# Substitutions in a nanobody against a SAM domain-containing protein

The target is a SAM domain-containing protein from Mycenaceae.

Target sequence: MSSQSAARSISIAGKTIPVPVLTVEKFCTEYALGEEIQKLLEDAKFQSAGALLEVAEGDLEKAGFKLGQIAELKRALREFLAPELAK

Starting nanobody, numbered sequentially: QVQLQESGGGLVQAGGSLRLSCAASGRTSSIKLYGWFRKAPGKEREFVAAIFNFIGIAYYADSVKGRFAFSRDNAKNTVYLQMNSLKPEDTAVYYCVADRSLYTVDDESEDVDYWGQGTQVTVSS

Computed backbone of the complex, before any changes:
Amino acid sequence: MSSQSAARSISIAGKTIPVPVLTVEKFCTEYALGEEIQKLLEDAKFQSAGALLEVAEGDLEKAGFKLGQIAELKRALREFLAPELAK
Amino acid sequence: QVQLQESGGGLVQAGGSLRLSCAASGRTSSIKLYGWFRKAPGKEREFVAAIFNFIGIAYYADSVKGRFAFSRDNAKNTVYLQMNSLKPEDTAVYYCVADRSLYTVDDESEDVDYWGQGTQVTVSS
């Protein structure tokens, strides 16, 4: 299957917000998500943190994520994206 | 299909506040981003704010940062734009928008999936 490297910018009305390229492994390490969340992300075939911005919460539930894990993912994604939104 | 219905517009004095609502109906589970655009007479449509549906964080145009707050009520499929410290320059028709994708809606700006009908906001001096 194709690479996920194309998911590097979010376009909002012609404003481009860069999304840093970060592997699932590094994302989980840098944002203290732990091995269990990392395995769930890898089993669901996510290759980068940016790909998680496109998910629906219900799809994560169907993929086996529990309530607390989804909350931790949301926290980490907010921390990951916040510096780019502040620029 | 998704339908968006705005409400909460009106006439307000400069320095005042208004809260816009946008109720979404239809296949809303596919929406990744909600936003607000505005159109003033004689001007191009301009971006106001967007909210990422999954993580609930908002992004604002420079002209409204610190004055507007965008929020989402997941239980009611409704998003809100709290507009404070309003200026005459904020006078416009405000449109709620929704998009099913965050990445490169295209390489073209303004290509969002769904638009509301608009609600008029008039700020008098």

All structures and binding outcomes here are computed predictions, not measurements.

## Mutant 1

After S29E, I55Y, Y59L and Y103V, the binder likely binds more loosely than the starting design, which serves as the reference. The pose shifts, and positions 55, 59 and 103 lose hydrogen bonds to target Arg78, Lys15 and the Gly50 backbone, respectively. A new bond from Tyr55 to the backbone of target Leu52 apparently fails to compensate. Position 29 makes no lasting contact.

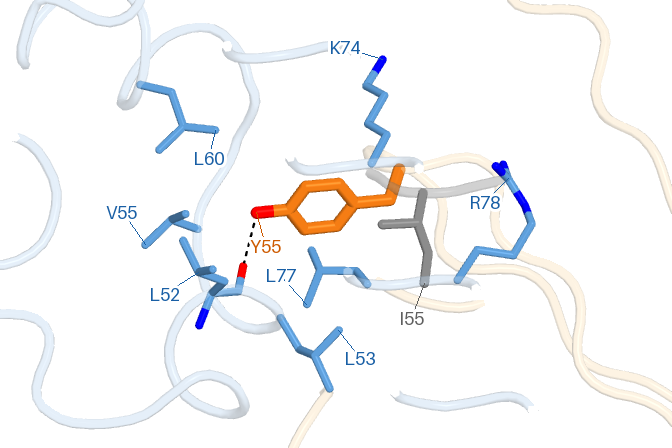
I55Y is shown near target Leu52, Lys74 and Arg78, with the old side chain gray, the new orange and the target blue. Here and below, any dashes link polar atoms that lie close in one sampled model; the text goes by what most predictions agree on, which may be fewer bonds.

## Mutant 2

T104S with S109G yields a binder predicted to grip about as firmly as the reference, which is kept. Position 104 only grazes the target, and 109 makes no steady contact. Elsewhere, Val105 gains a backbone hydrogen bond with target Ala13 while Tyr59 loses its bond to target Lys15, changes that may offset each other.

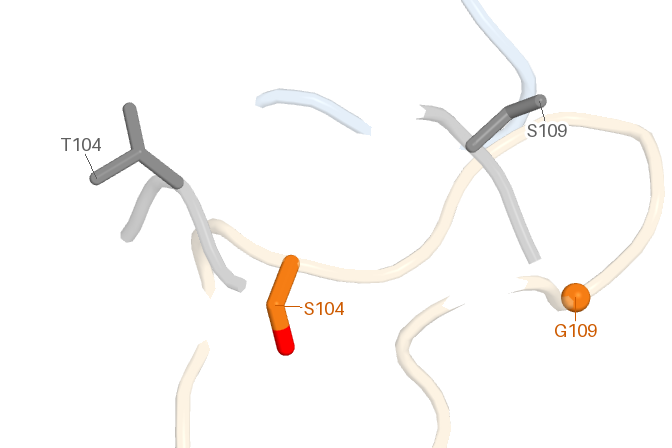
T104S and S109G are shown with the old binder laid onto the new pose.

## Mutant 3

Computationally, the binder carrying L102I, T104Y and S109N binds comparably to the reference, which stays. Ile102 preserves leucine's packing against target Ile10, Leu53 and Glu54 but loses the backbone hydrogen bonds to Ser11 and Glu54. The larger Tyr104 reaches target Arg8 and Ile10, perhaps making up the difference.

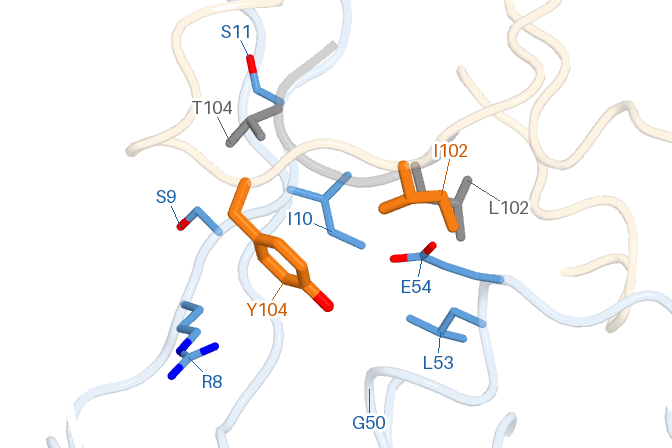
L102I and T104Y are shown near target Arg8, Ile10, Leu53 and Glu54.

## Mutant 4

For Y59A, S101Y, L102G and Y103F, the prediction is far worse binding. Gly102, lacking a side chain, keeps none of leucine's contacts, and Ala59 merely brushes target Ile17 and Leu85. Phe103 has no hydroxyl to bond with the backbone of target Gly50, Tyr101 finds no stable partner, and the pose moves. The combined loss of packing and hydrogen bonds probably explains the drop.

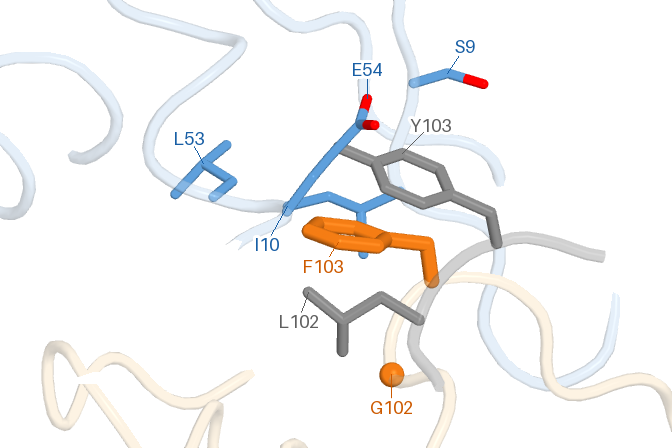
Y103F and L102G are shown near target Ile10, Leu53 and Glu54, with the old binder superimposed.

## Mutant 5

By the model's reckoning, the L33N, F54Y, I55W mutant is a weaker binder than the reference. Trp55 takes over target Glu57, Leu60, Lys74 and Leu77, formerly contacted by Phe54, while Tyr54 lies against target residues 54 to 56. The bulky indole may displace its neighbor and cause the accompanying change of pose. Asn33 adds hydrogen bonds to the target backbone at Ser11 and Ala13, apparently too little to compensate.

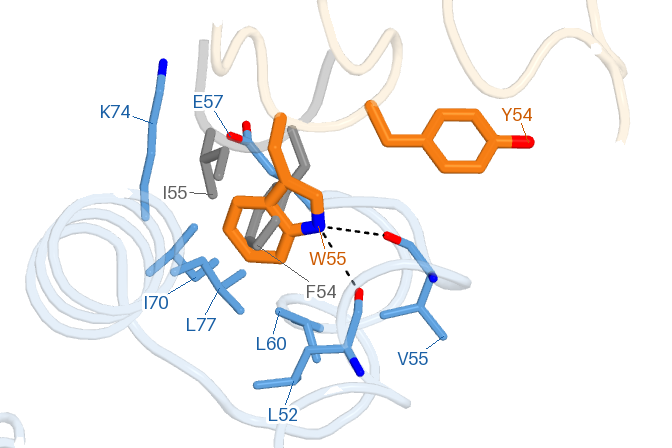
I55W and F54Y are shown near target Val55, Glu57, Leu60 and Lys74.

## Mutant 6

With S29G, L33I and F52W included, the binder is expected to underperform the reference. Phe52 touches a hydrophobic patch formed by target Ile10, Ile12, Leu81 and Leu85, whereas the larger Trp52 retains only Ile10 and Leu81. Ile33 also draws back from target Ile12. Extra bulk seems to fit this patch poorly, although the substitutions are not tested separately.

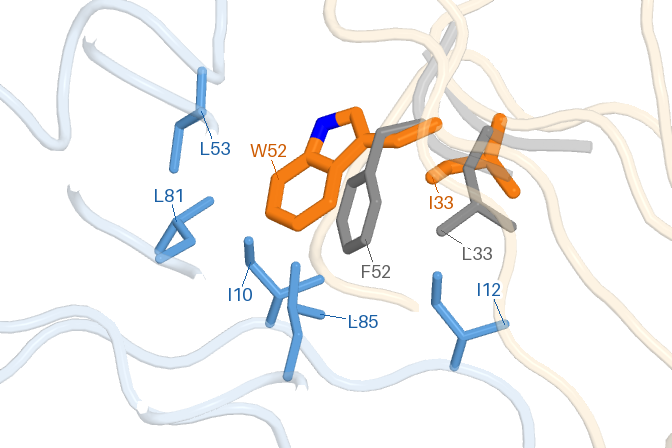
F52W and L33I are shown near target Ile10, Ile12, Leu81 and Leu85.

## Mutant 7

After K32W, I57Y, Y59F and Y103H, the binder likely binds as before, and the reference stands. In a shifted pose, positions 59 and 103 lose their hydrogen bonds to target Lys15 and Gly50. Trp32 adds packing against target Ile10, and Tyr57 against target Arg78, which may balance those losses.

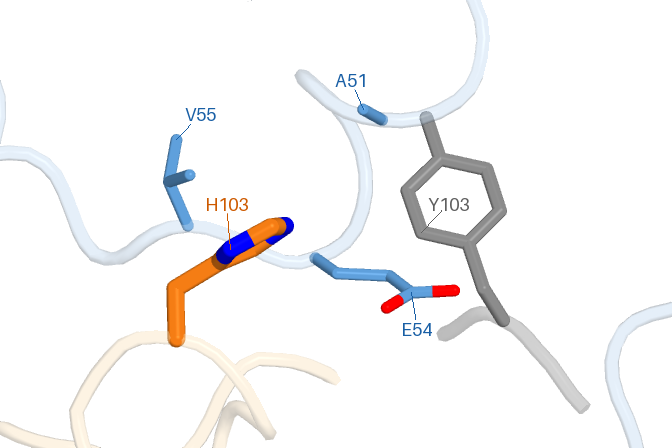
Y103H is shown near target Ala51, Glu54 and Val55, with the old binder superimposed.

## Mutant 8

F52I with S109D yields a binder predicted to grip far more firmly, and it becomes the reference. Ile52 keeps only target Ile10 among phenylalanine's partners, and Asp109 just grazes target Ala13 and Gly14, so direct contacts do not explain the gain. The smaller side chain may let its neighbors settle: Leu33 now meets target Ile10, while framework residues Phe37 and Phe47 reach target Ile12 and Lys15, respectively. Neither substitution can be credited alone.

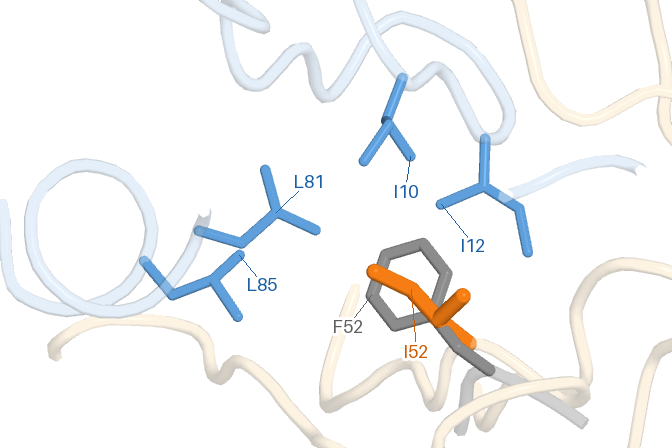
F52I is shown near target Ile10, Ile12, Leu81 and Leu85.

## Mutant 9

Computationally, the binder carrying G35D, A58I and Y103D compares unfavorably with the new reference. There, Tyr103 in CDR3 lies against target Arg8, Ser9, Ile10, Val19 and Glu54 and bonds to the Gly50 backbone. Asp103 gives up nearly all of this, and the pose shifts. A short carboxylate is probably a poor replacement for a ring beside target Glu54. Positions 35 and 58 lose only marginal contacts.

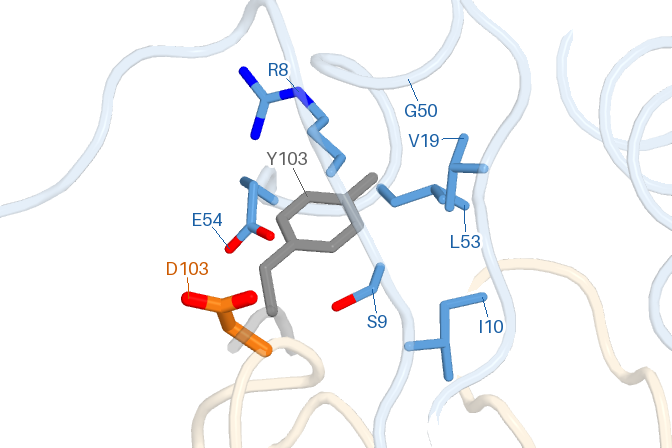
Y103D is shown near target Arg8, Ile10, Val19, Gly50 and Glu54.

## Mutant 10

For K32Y, L102Y and Y103F, predicted binding is far worse. Phe103 loses the hydrogen bond to target Gly50 and the packing against Ser9, Ile10 and Val19. Tyr102 keeps its backbone bond with target Ser11, and Tyr32 adds contact with target Val55, but Leu33 and Ile52 both leave target Ile10. The missing hydroxyl at 103 and the added bulk at 102 may each contribute.

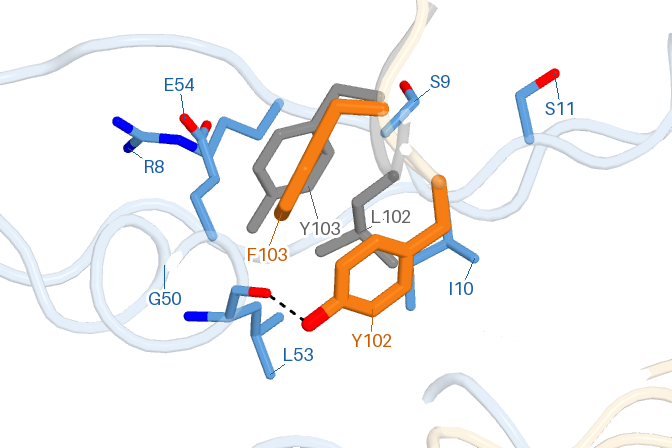
Y103F and L102Y are shown near target Ile10, Ser11, Gly50 and Leu53.

## Mutant 11

By the model's reckoning, the L33F, V97P, Y103W, D109S mutant is a much weaker binder. Trp103 holds none of tyrosine's contacts, suggesting that an aromatic ring alone is insufficient. Phe33 trades target Ile10 for Ile12, and Leu102 loses its backbone bond with target Ser11. Pro97 might also distort the base of CDR3.

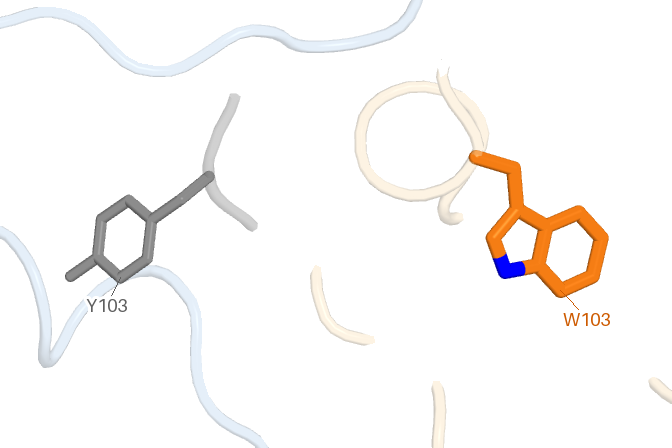
Y103W is shown with the old binder laid onto the new pose.

## Mutant 12

With I31V and L102V included, the binder is expected to track the reference closely, and neither is adopted. Position 31 has no steady contact. Val102 stays against target Leu53 and Glu54, loses Ile10, and exchanges the backbone bond with Ser11 for one to Glu54. A smaller aliphatic residue thus appears tolerable.

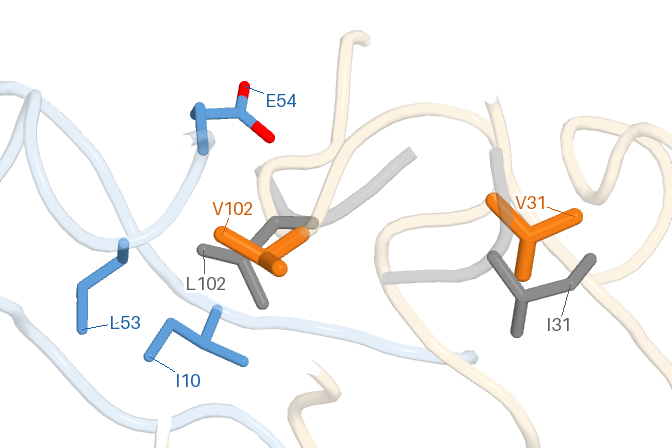
L102V and I31V are shown with target Ile10, Leu53 and Glu54.

## Mutant 13

After F54Y, I55E and L102V, the binder likely binds far more loosely. No reliable pose emerges, so new contacts cannot be assigned. In the reference, Phe54 and Ile55 of CDR2 cover a surface that includes target Leu53, Val55, Leu60 and Leu77. Since mutant 12 tolerates Val102, suspicion falls on the CDR2 pair, plausibly on placing charged Glu55 against nonpolar side chains.

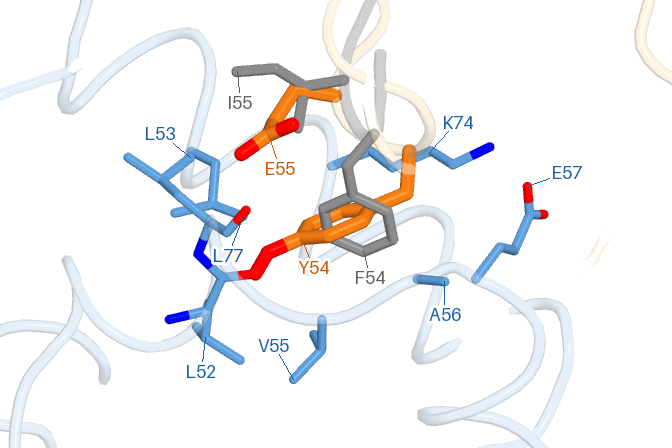
F54Y and I55E are shown in an uncertain pose near target Leu53, Glu57, Lys74 and Leu77.

## Mutant 14

Combining I55F, Y103H and T104I yields a binder predicted to grip far less firmly. The pose moves, Phe55 loses the backbone hydrogen bond to target Arg78, and His103 touches only target Ser11. Ile104 forfeits threonine's hydrogen bonds with target Ser9 and Ser11. Weakening CDR2 and CDR3 together may explain why this mutant fares so differently from mutant 7, which also carries His103.

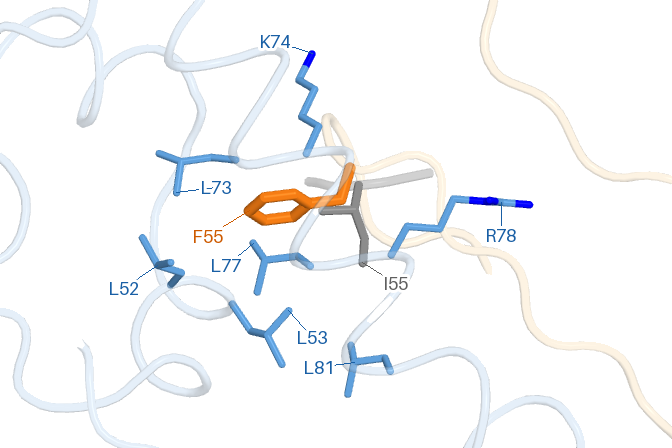
I55F is shown near target Leu52, Leu53, Lys74, Leu77 and Arg78.

## Mutant 15

Computationally, the binder carrying F54L, I57S, L102V and E108S compares favorably with the reference and replaces it. Leu54 retains only target Glu57, Ser57 largely withdraws from target Arg78 and Leu85, and position 108 remains unengaged. Val102 preserves leucine's packing and bonds through its backbone to target Glu54. New hydrogen bonds from Ser101 to target Glu54 and from the Tyr60 backbone to target Lys15 may outweigh the lost contacts.

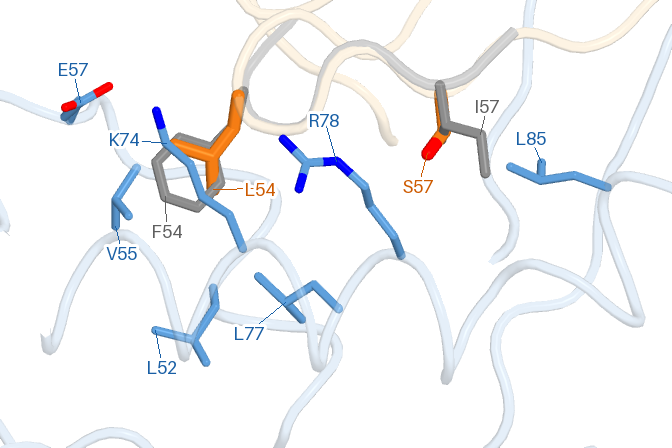
F54L and I57S are shown near target Glu57, Lys74, Arg78 and Leu85.

## Mutant 16

For D99N, T104S and V105K, the prediction is better binding, and this mutant becomes the reference. Asn99 rests against target Ile12, where aspartate makes no steady contact; a neutral amide may be easier to accommodate beside that nonpolar side chain. Ser104 hydrogen-bonds to target Ser11, while Lys105 has no stable partner. Leu33 regains target Ile10 and Val97 meets target Ile12, so the benefit may be shared.

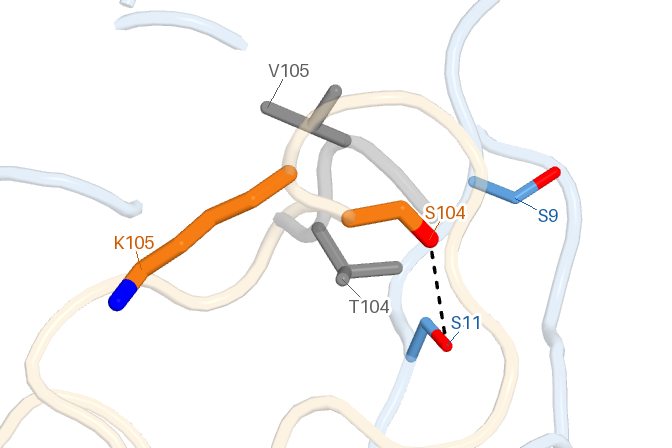
T104S and V105K are shown with target Ser9 and Ser11.

## Mutant 17

By the model's reckoning, the L33I, L54Y, Y59H mutant is about as good a binder as the reference, which is kept. Tyr54 adds contacts with target Val55, Lys74 and Leu77, and His59 bonds to the backbone of target Leu85. Positions 33 and 59 both lose target Ile10, however, possibly cancelling the gains.

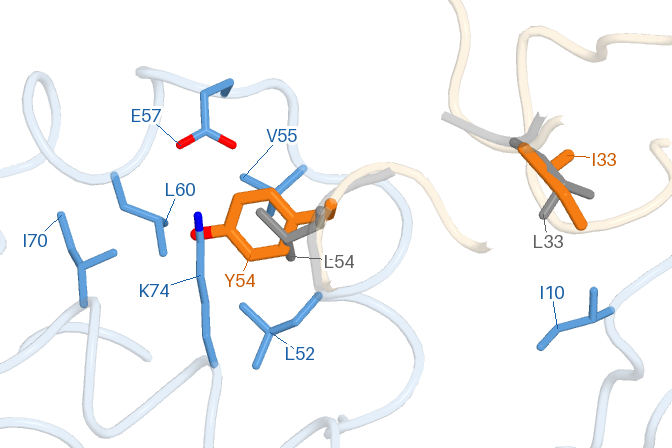
L54Y and L33I are shown near target Ile10, Val55, Glu57 and Lys74.

## What the target wants from a binder

The best design is mutant 16, predicted to bind far better than the start, with a confidently modelled interface. It carries F52I, F54L, I57S, D99N, L102V, T104S, V105K, E108S and S109D.

Final sequence: QVQLQESGGGLVQAGGSLRLSCAASGRTSSIKLYGWFRKAPGKEREFVAAIINLIGSAYYADSVKGRFAFSRDNAKNTVYLQMNSLKPEDTAVYYCVANRSVYSKDDSDEDVDYWGQGTQVTVSS

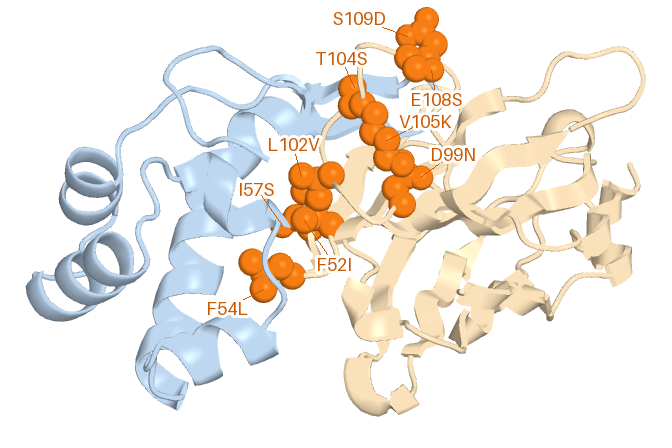
The final complex is shown with the target pale blue, the binder pale orange and the substituted side chains as orange spheres.

The predictions favor a largely hydrophobic cover for target Ile10 and Ile12, supplied by binder Leu33, Phe37, Phe47, Ile52, Tyr59 and Val97, with neutral Asn99 alongside. They also favor Ile55 against the target helix bearing Lys74, Leu77 and Arg78. Binder position 54 is more permissive, accepting leucine or an aromatic ring.

In CDR3, the preferred arrangement is an aliphatic residue at 102 against target Ile10, Leu53 and Glu54, a tyrosine at 103 that both packs and bonds to the target Gly50 backbone, and a small hydroxyl side chain at 104 beside target Ser11.

The predictions discourage aromatic or acidic residues at binder position 55, tryptophan at 52, glycine or tyrosine at 102, and replacement of Tyr103, which breaks even in only one combination. Because every mutant combines substitutions, these preferences remain inferences. Together they suggest that compact side chains that let their neighbors fit serve this target better than added bulk.